# Designing a minibinder against a Hymenobacter protein

The target is a carboxypeptidase-like regulatory domain-containing protein from Hymenobacter, possibly a single domain of it.

Target sequence: MRILLGALLILLLNLAARPGWAQTSTPYPPLTGQVVNSGHRPLAGVSILVMGTTLSTTANWEGAFLLPVPGPGTYSLRFDYPAHLLTDVVVTDTTRRPLRVTLFSTQPPVRARRPKS

The starting design is a helical minibinder of 93 residues: SLKKRLVKKATKKYDAFKKEMAKKTKDAGKEQSKLIKMLDEMLAQNFQNLVQLVRNAPDDSGLSDDEFEKKVDEAVDELLAIHGSAYAYLLSQ

A model of the two together, with the target as the first chain:
């Protein structure tokens, strides 16, 4: 219980502790990318969170996402989708864009060949 | 209550920001408008998430009312600044 409360508070504190809100907005490109399954098919509705912040986005019907970030730096992105492994991706200044992220199912494949005996 | 007042204050800043961005993006080109629509949706989602964090914050966080208010105000300003940078980038293209 206190660990959960601490995580929520840490999110608020980390966002609020960033310098630069007193500055005029300087143009900076948002992170863009696509989320797919292991079969390279787009996954709609994937939640993407910048770890340690309240910044998030949701992948659209093409699996595409756009995520504003504070500027240059290193970001840990958490991808969350039902019945798929929770996946964290580290993005640095040298990471190629657009991002391409594959999520893996936690469910076993259905055996379509197996006849009823 | 403190949380109710802080949410109301944040919403006024957010609404003013939305109006300003709508004005600046009014004449955007076709490709820019698609990305601007995605930004608009992300801004709305991120603001709602921030509001829920404020509403759900524990009363026993160890912060005074003044410290909590300062953190919320700074979080709101930072959220709007981050989105403002993305809007400015798209408009500069």
């Amino acid at each position: 219980m206190r660990i959960l409360l601490g995580a929520l508070l840490i999110l608020l504190l980390n966002l609020a502790a960033r310098p630069g809100w007193a500055q005029t907005s300087t143009p900076y490109p948002p992170l863009t990318g696509q989320v797919v399954n292991s079969g390279h098919r787009p996954l709609a509705g994937v939640s993407i969170l910048v770890m340690g912040t309240t910044l998030s986005t949701t992948a659209n019907w093409e699996g595409a996402f756009l995520l504003p970030v504070p500027g240059p730096g290193t970001y840990s992105l958490r991808f969350d989708y039902p019945a798929h492994l929770l996946t964290d991706v580290v993005v640095t200044d040298t990471t190629r864009r657009p991002l391409r992220v594959t999520l893996f199912s936690t469910q076993p494949p259905v055996r379509a060949r197996r006849p009823k005996s | 209550s403190l949380k109710k007042r802080l949410v109301k204050k944040a919403t006024k800043k957010y609404d003013a920001f939305k109006k300003e961005m709508a004005k600046k993006t009014k004449d955007a080109g076709k490709e820019q408008s698609k990305l601007i629509k995605m930004l608009d949706e992300m801004l709305a989602q991120n603001f709602q998430n921030l509001v829920q964090l404020v509403r759900n914050a524990p009363d026993d966080s160890g912060l005074s009312d003044d410290e909590f208010e300062k953190k919320v105000d700074e979080a709101v300003d930072e959220l709007l600044a981050i989105h403002g940078s993305a809007y400015a980038y798209l408009l500069s293209q």

The site it initially covers combines strands with proline-rich loops. On binder helix 2, Leu35, Met38 and Leu39 gather around target Leu66, while Gln45, Asn46 and Asn49 hydrogen-bond to target Ser56 or Thr58. Helix 3 lies against target Thr26 to Pro30 and target Pro68 to Pro70.

Every structure and outcome here comes from computation, and none has been measured in a laboratory. Each design is compared with the parent sequence, meaning the best one so far. Residues belong to the binder unless marked as the target's.

1. Ala86 to Ser. This design's predicted grip on the target is looser than before. Serine sits in helix 3 against target Pro30 and Pro68, as alanine does, but the binder shifts. Ser85 loses its hydrogen bonds to the backbone of target Thr26 and Tyr28, and Asn46 loses a bond to target Ser56. A hydroxyl probably fits poorly between nonpolar proline rings. Ala86 stays.

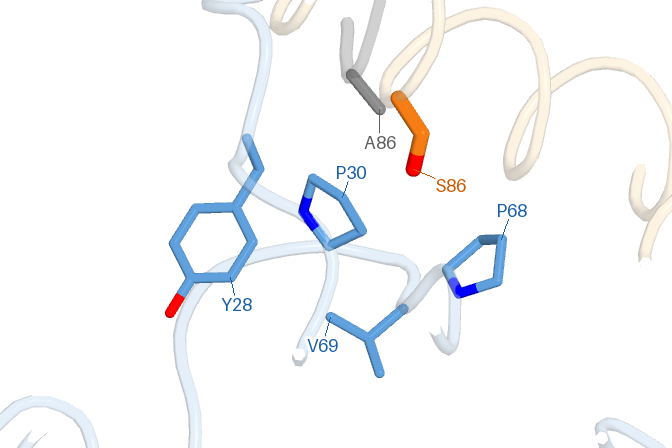
Ala86 to Ser, with the old side chain in gray, the new one in orange, and target Tyr28, Pro30, Pro68 and Val69 in blue. Only one of the repeated predictions is pictured each time, with dashes for its possible hydrogen bonds; the discussion ignores those that don't recur across predictions.

2. Leu80 to Phe. The computed binding outcome, relative to the parent sequence, is a loss. Neither side chain at this helix 3 position keeps hold of the target. Elsewhere, Ala75 meets target Leu12, and Glu78 and Ile82 meet target Trp21. These added contacts do not explain the decline, and the mutation is dropped.

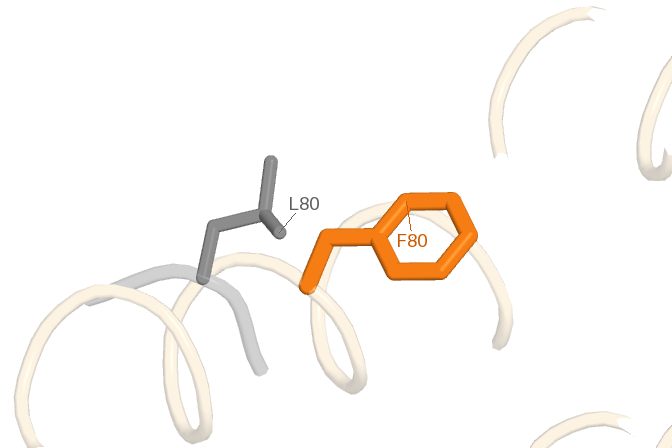
Leu80 to Phe, with no target residue near enough to draw.

3. The short version for Gln45 to Met: no change in binding is predicted. This helix 2 position trades a hydrogen bond to target Thr58 for packing against target Thr57. Met42 also picks up target Leu67 and Pro68, so the added packing may offset the lost polar interaction. The parent sequence keeps Gln45.

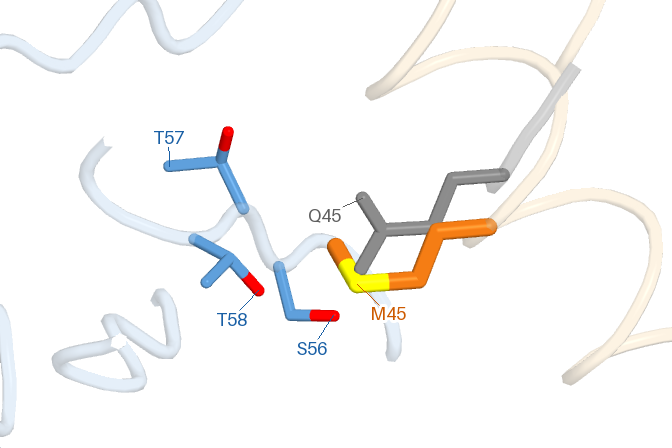
Gln45 to Met beside target Ser56, Thr57 and Thr58.

4. Ala57 to Pro, Glu74 to Tyr and Ala75 to Phe. One would expect this design to bind more weakly than the parent sequence. Position 57, in the loop after helix 2, and position 74, in helix 3, have no lasting target contact before or after. Phe75 reaches target Thr54, and Ala81 meets target Trp21. Proline could restrict the loop unfavorably, but the contacts identify no culprit. None of the mutations is kept.

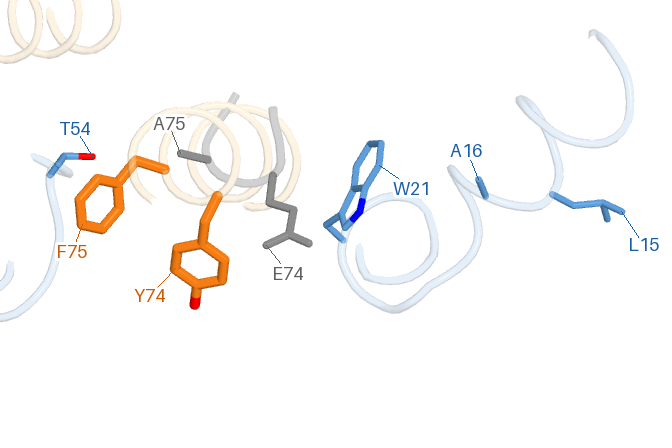
Ala75 to Phe and Glu74 to Tyr, with target Leu15, Ala16, Trp21 and Thr54.

5. Asp60 to Phe, Glu74 to Leu and Asp77 to Phe. For binding to the target, this combination is predicted to be severely detrimental. Of these loop and helix 3 residues, only Asp77 grazes the target, at its Trp21. Afterward the binder cannot be placed reliably, so there are no new contacts to interpret. Replacing acidic residues with greasy ones may upset the binder's surface. The design is set aside.

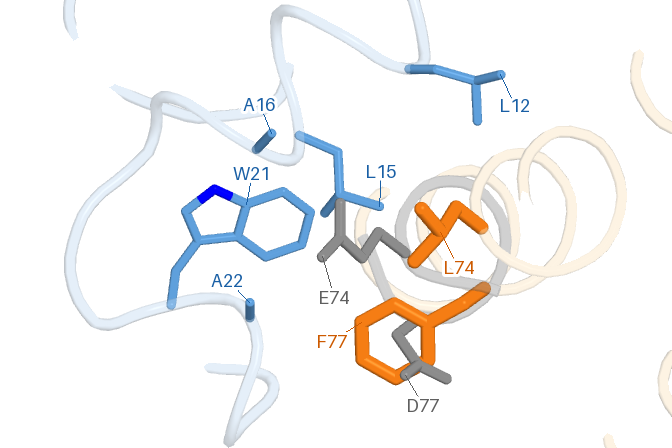
Asp77 to Phe and Glu74 to Leu, with target Leu12, Leu15, Ala16, Trp21 and Ala22.

6. If Met38 to Lys, Leu50 to Val and Lys71 to Met are introduced, binding is expected to weaken sharply. In the parent sequence, Met38 rests on target Phe65 and Leu66, Leu50 brushes target Thr54, and Lys71 has no regular partner. The new design has no trustworthy binding position. A charge on the hydrophobic patch under position 38 is a plausible but unisolated cause. All three are discarded.

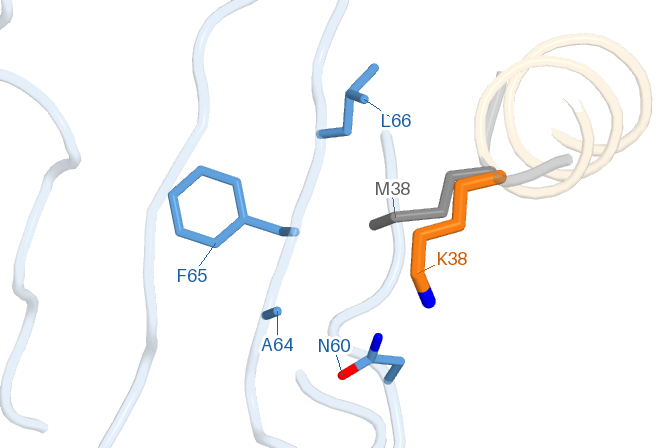
Met38 to Lys, overlaid on the earlier design's pose, with target Asn60, Ala64, Phe65 and Leu66.

7. Tyr89 to Leu. The modelled grip on the target is far looser than before. Near the end of helix 3, tyrosine lies along target Pro27, Tyr28, Pro29 and Pro30. With leucine, the binder's whole placement becomes uncertain. Aromatic rings stack well on prolines, and a smaller, branched side chain probably cannot cover this stretch. Tyr89 stays.

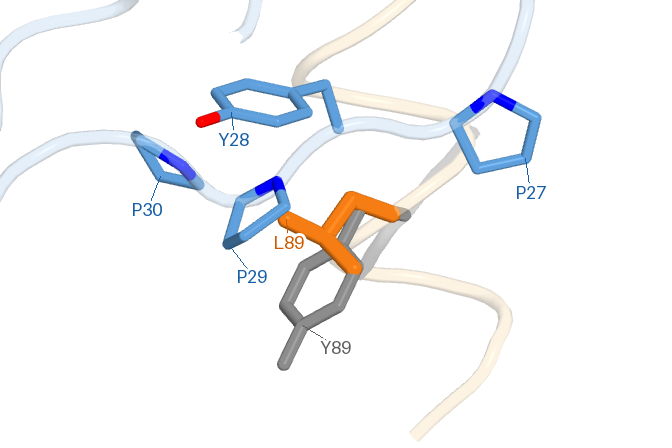
Tyr89 to Leu, overlaid on the earlier design's pose, with target Pro27, Tyr28, Pro29 and Pro30.

8. Ala57 to Ile. Against the parent sequence, the predicted binding outcome is a gain. Alanine has no stable target contact, whereas isoleucine reaches target Leu9, Ile10 and Leu13, in the hydrophobic helix near the target's N terminus. The binder shifts, bringing Leu53 onto target Leu9 and Leu13, and Pro58 onto target Gly6. The larger aliphatic side chain appears to recruit another nonpolar surface. This design becomes the parent sequence.

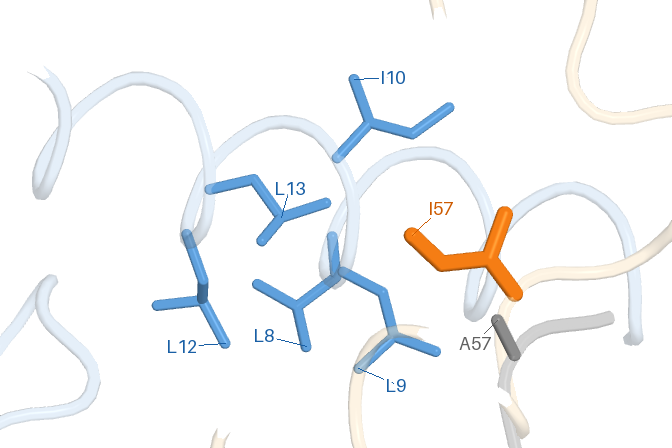
Ala57 to Ile, with target Leu8, Leu9, Ile10, Leu12 and Leu13.

9. The short version for Ile57 to Ala, Leu80 to Phe and Gly84 to Ala: much worse predicted binding. Position 57 lets go of the target's N-terminal helix, and Leu53 and Leu63 lose contacts there too. Gly84 skims target Ser25, but neither Ala84 nor Phe80 settles against the target. Losing Ile57 could account for the decline, although the other mutations may share the blame. The parent sequence stands.

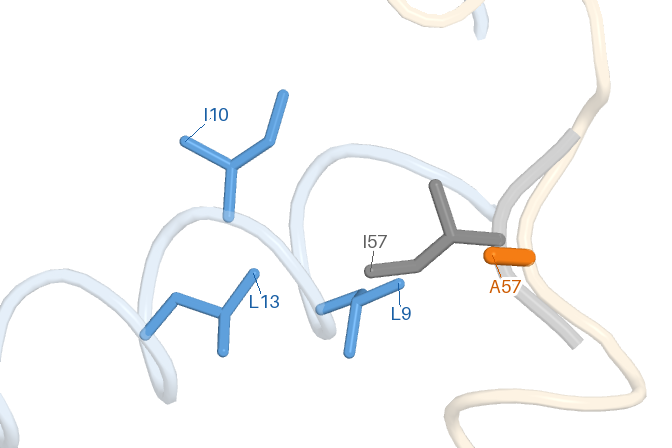
Ile57 to Ala beside target Leu9, Ile10 and Leu13.

10. Leu80 to Phe, now with Ile57 present. One would expect this design to bind far more weakly than the parent sequence. Position 80 again stays off the target, yet the binder moves. Gln45 loses its hydrogen bond to target Thr58, and Leu53 leaves target Leu9 and Leu13, although Lys71 gains the latter. The effect seems indirect, perhaps through packing within the binder. The mutation is not kept.

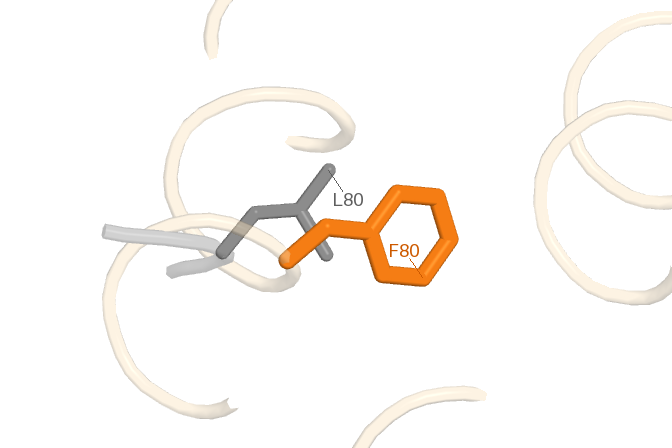
Leu80 to Phe, with no target residue within drawing range.

11. Ala88 to Ser. For binding to the target, this mutation is computed to be strongly detrimental. Both side chains touch target Pro27 from helix 3. Ser85 gains a hydrogen bond to the backbone of target Tyr28, but Gln45, Lys71 and Glu78 lose contacts with target Thr58, Asn14 and Arg18, respectively. As at position 86, a hydroxyl may suit a proline surface less well than a plain methyl group does. Ala88 stays.

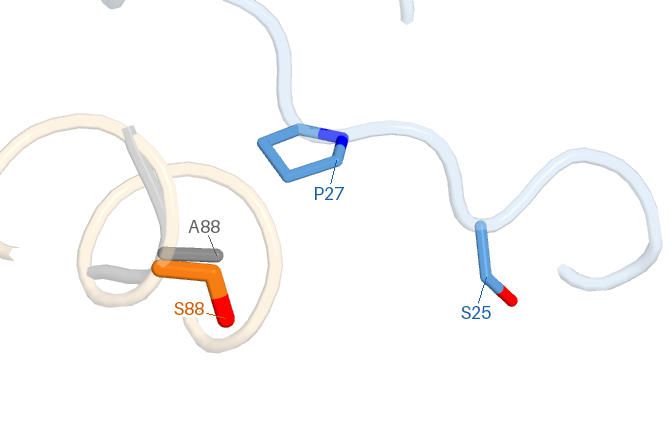
Ala88 to Ser beside target Ser25 and Pro27.

12. If Met42 to Ala, Leu80 to Phe and Gly84 to Ala are introduced, binding is predicted to improve greatly. Position 42, in helix 2, switches from target Thr57 to target Pro68, while Phe80 and Ala84 make no sustained contact. As the binder resettles, Gln45 meets target Thr57, Asn49 hydrogen-bonds to the backbone of target Thr54, and Leu50 reaches target Leu15. Leu53 and Ile57 give up some earlier contacts. A smaller residue 42 may let helix 2 sit closer, but no design tests that mutation alone, so the credit belongs to the combination. All three enter the parent sequence.

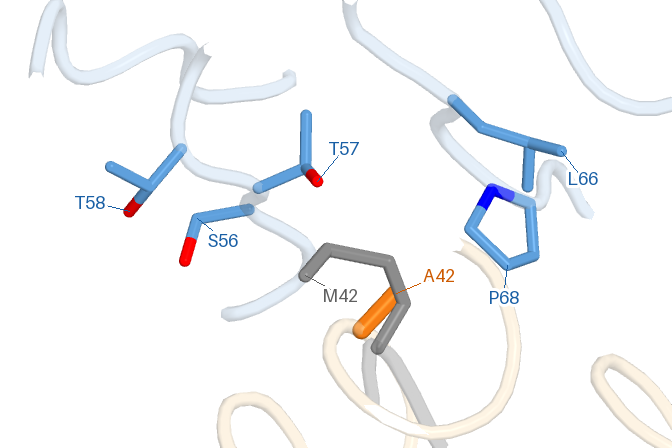
Met42 to Ala, with target Ser56, Thr57, Thr58, Leu66 and Pro68.

13. Met38 to Val. The predicted grip on the target is looser than before. Methionine spans target Ala64, Phe65 and Leu66; valine keeps the last two and exchanges the first for target Asn60. Despite some gains elsewhere, Leu35 loses target Leu66 and Ala42 loses target Pro68. The long, flexible methionine probably fits this surface better than a short, branched side chain, and it is retained.

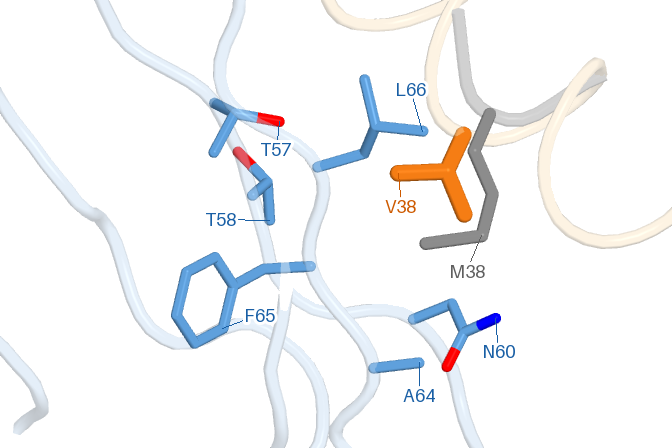
Met38 to Val, with target residues including Asn60, Ala64, Phe65 and Leu66.

14. Leu39 to Glu. Compared with the parent sequence, the modelled binding outcome is a wash. Leucine presses against target Leu66 and Pro68, which glutamate only brushes. Ala42, Leu50 and Leu53 also lose contacts, while Phe17 and Phe80 find target Trp21 and Ser85 bonds to the backbone of target Thr26. These changes may balance out. Leu39 stays.

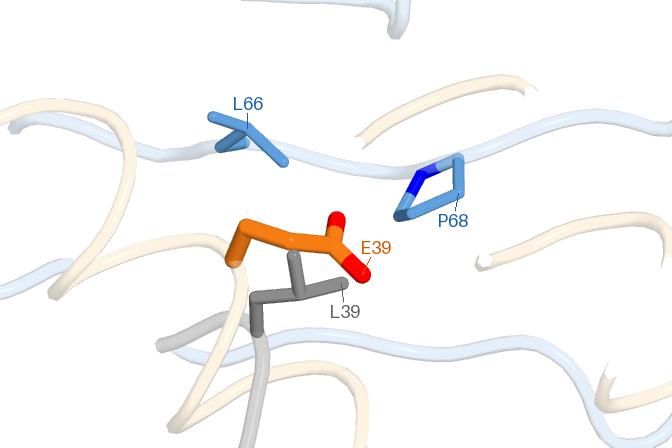
Leu39 to Glu beside target Leu66 and Pro68.

15. The short version for Ala42 to Ser, Tyr89 to Leu and Leu90 to Phe: far weaker binding is expected. Ser42 still meets target Pro68, and Phe90 firms up a faint contact with target Pro30 and Leu66. Leu89, however, keeps only target Pro27 and Pro29 from the stretch that tyrosine covers. This agrees with design 7, though the other mutations may contribute. None is carried forward.

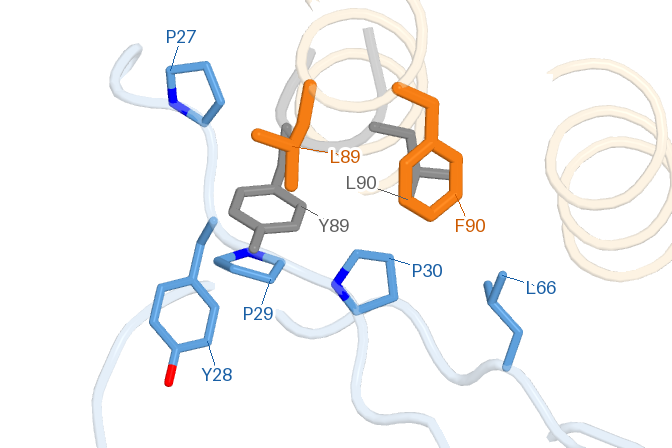
Tyr89 to Leu and Leu90 to Phe, with target Pro27 through Pro30 and target Leu66.

16. Leu39 to Arg, Leu53 to Met and Val72 to Leu. One would expect much weaker binding than with the parent sequence. Arg39 retains target Leu66 but loses target Pro68. Leu53 covers target Leu8, Leu11 and Leu12, while Met53 reaches only target Leu11. Position 72, Ile57 and Phe68 all lose target Leu12. Loosening this hydrophobic cluster is a likely explanation, though it cannot be assigned to one mutation. The design is dropped.

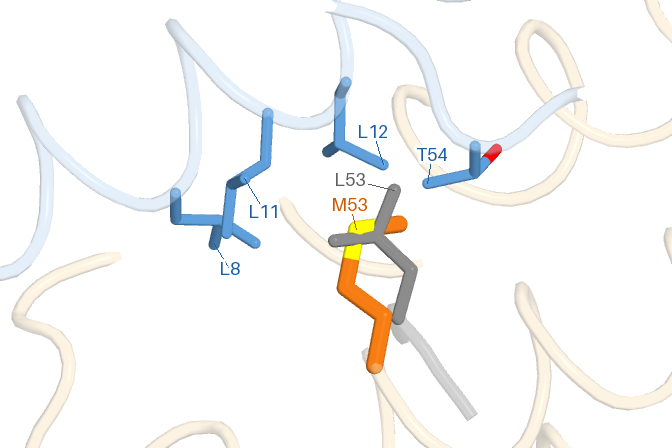
Leu53 to Met, with target Leu8, Leu11, Leu12 and Thr54.

17. Ala42 to Tyr, Asp60 to Trp and Ala86 to Glu. For binding to the target, these mutations are predicted to be highly detrimental. The original residues touch target Pro68, Arg2 and Pro30, respectively, and the new design yields no dependable complex. Bulk or charge may be hard to accommodate where alanines face prolines, but the effects cannot be separated. The parent sequence is unchanged.

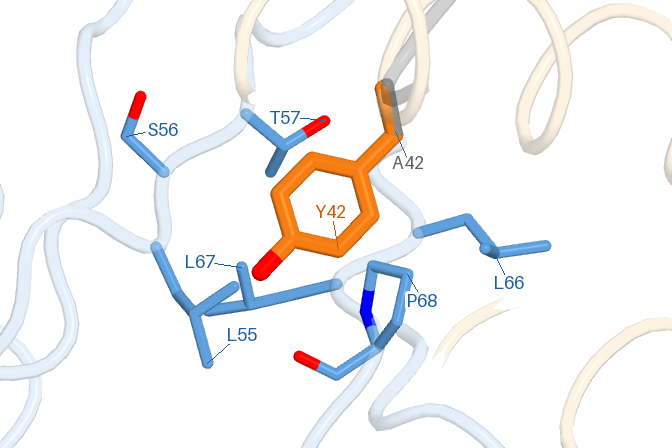
Ala42 to Tyr, overlaid on the earlier design's pose, with target Leu55, Ser56, Thr57, Leu66, Leu67 and Pro68.

The best overall is design 12, which carries Met42 to Ala, Ala57 to Ile, Leu80 to Phe and Gly84 to Ala. Its interface is modelled with confidence, and its predicted binding is far better than the starting design's.

Final sequence: SLKKRLVKKATKKYDAFKKEMAKKTKDAGKEQSKLIKMLDEALAQNFQNLVQLVRNIPDDSGLSDDEFEKKVDEAVDELFAIHASAYAYLLSQ

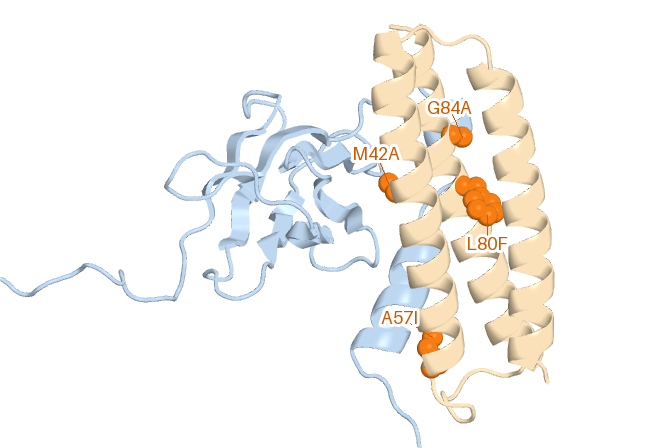
The final complex, with the target in pale blue, the binder in pale orange and side chains that differ from the start as orange spheres.

The predictions favor a binder that engages three surfaces together. On the target's N-terminal helix, they favor aliphatic packing from Ile57, the only mutation to help on its own, in a cluster with Leu53, Phe68 and Val72 around target Leu12. Nearby, Glu78 forms a salt bridge with target Arg18. On the strands, they favor a long hydrophobic side chain at 38, with Gln45, Asn46 and Asn49 supplying hydrogen bonds, although positions 39 and 45 each tolerate a change in polarity. On the proline-rich loops, where Ile82 and His83 also rest, they favor aromatic Tyr89 and small, nonpolar residues at 86 and 88.

Ala42, Phe80 and Ala84 are favored as a set, whereas Phe80 alone is disfavored. The predictions also argue against serine at 86 or 88, valine at 38 and leucine at 89, and, less specifically, against replacing several peripheral acidic residues with large hydrophobic ones.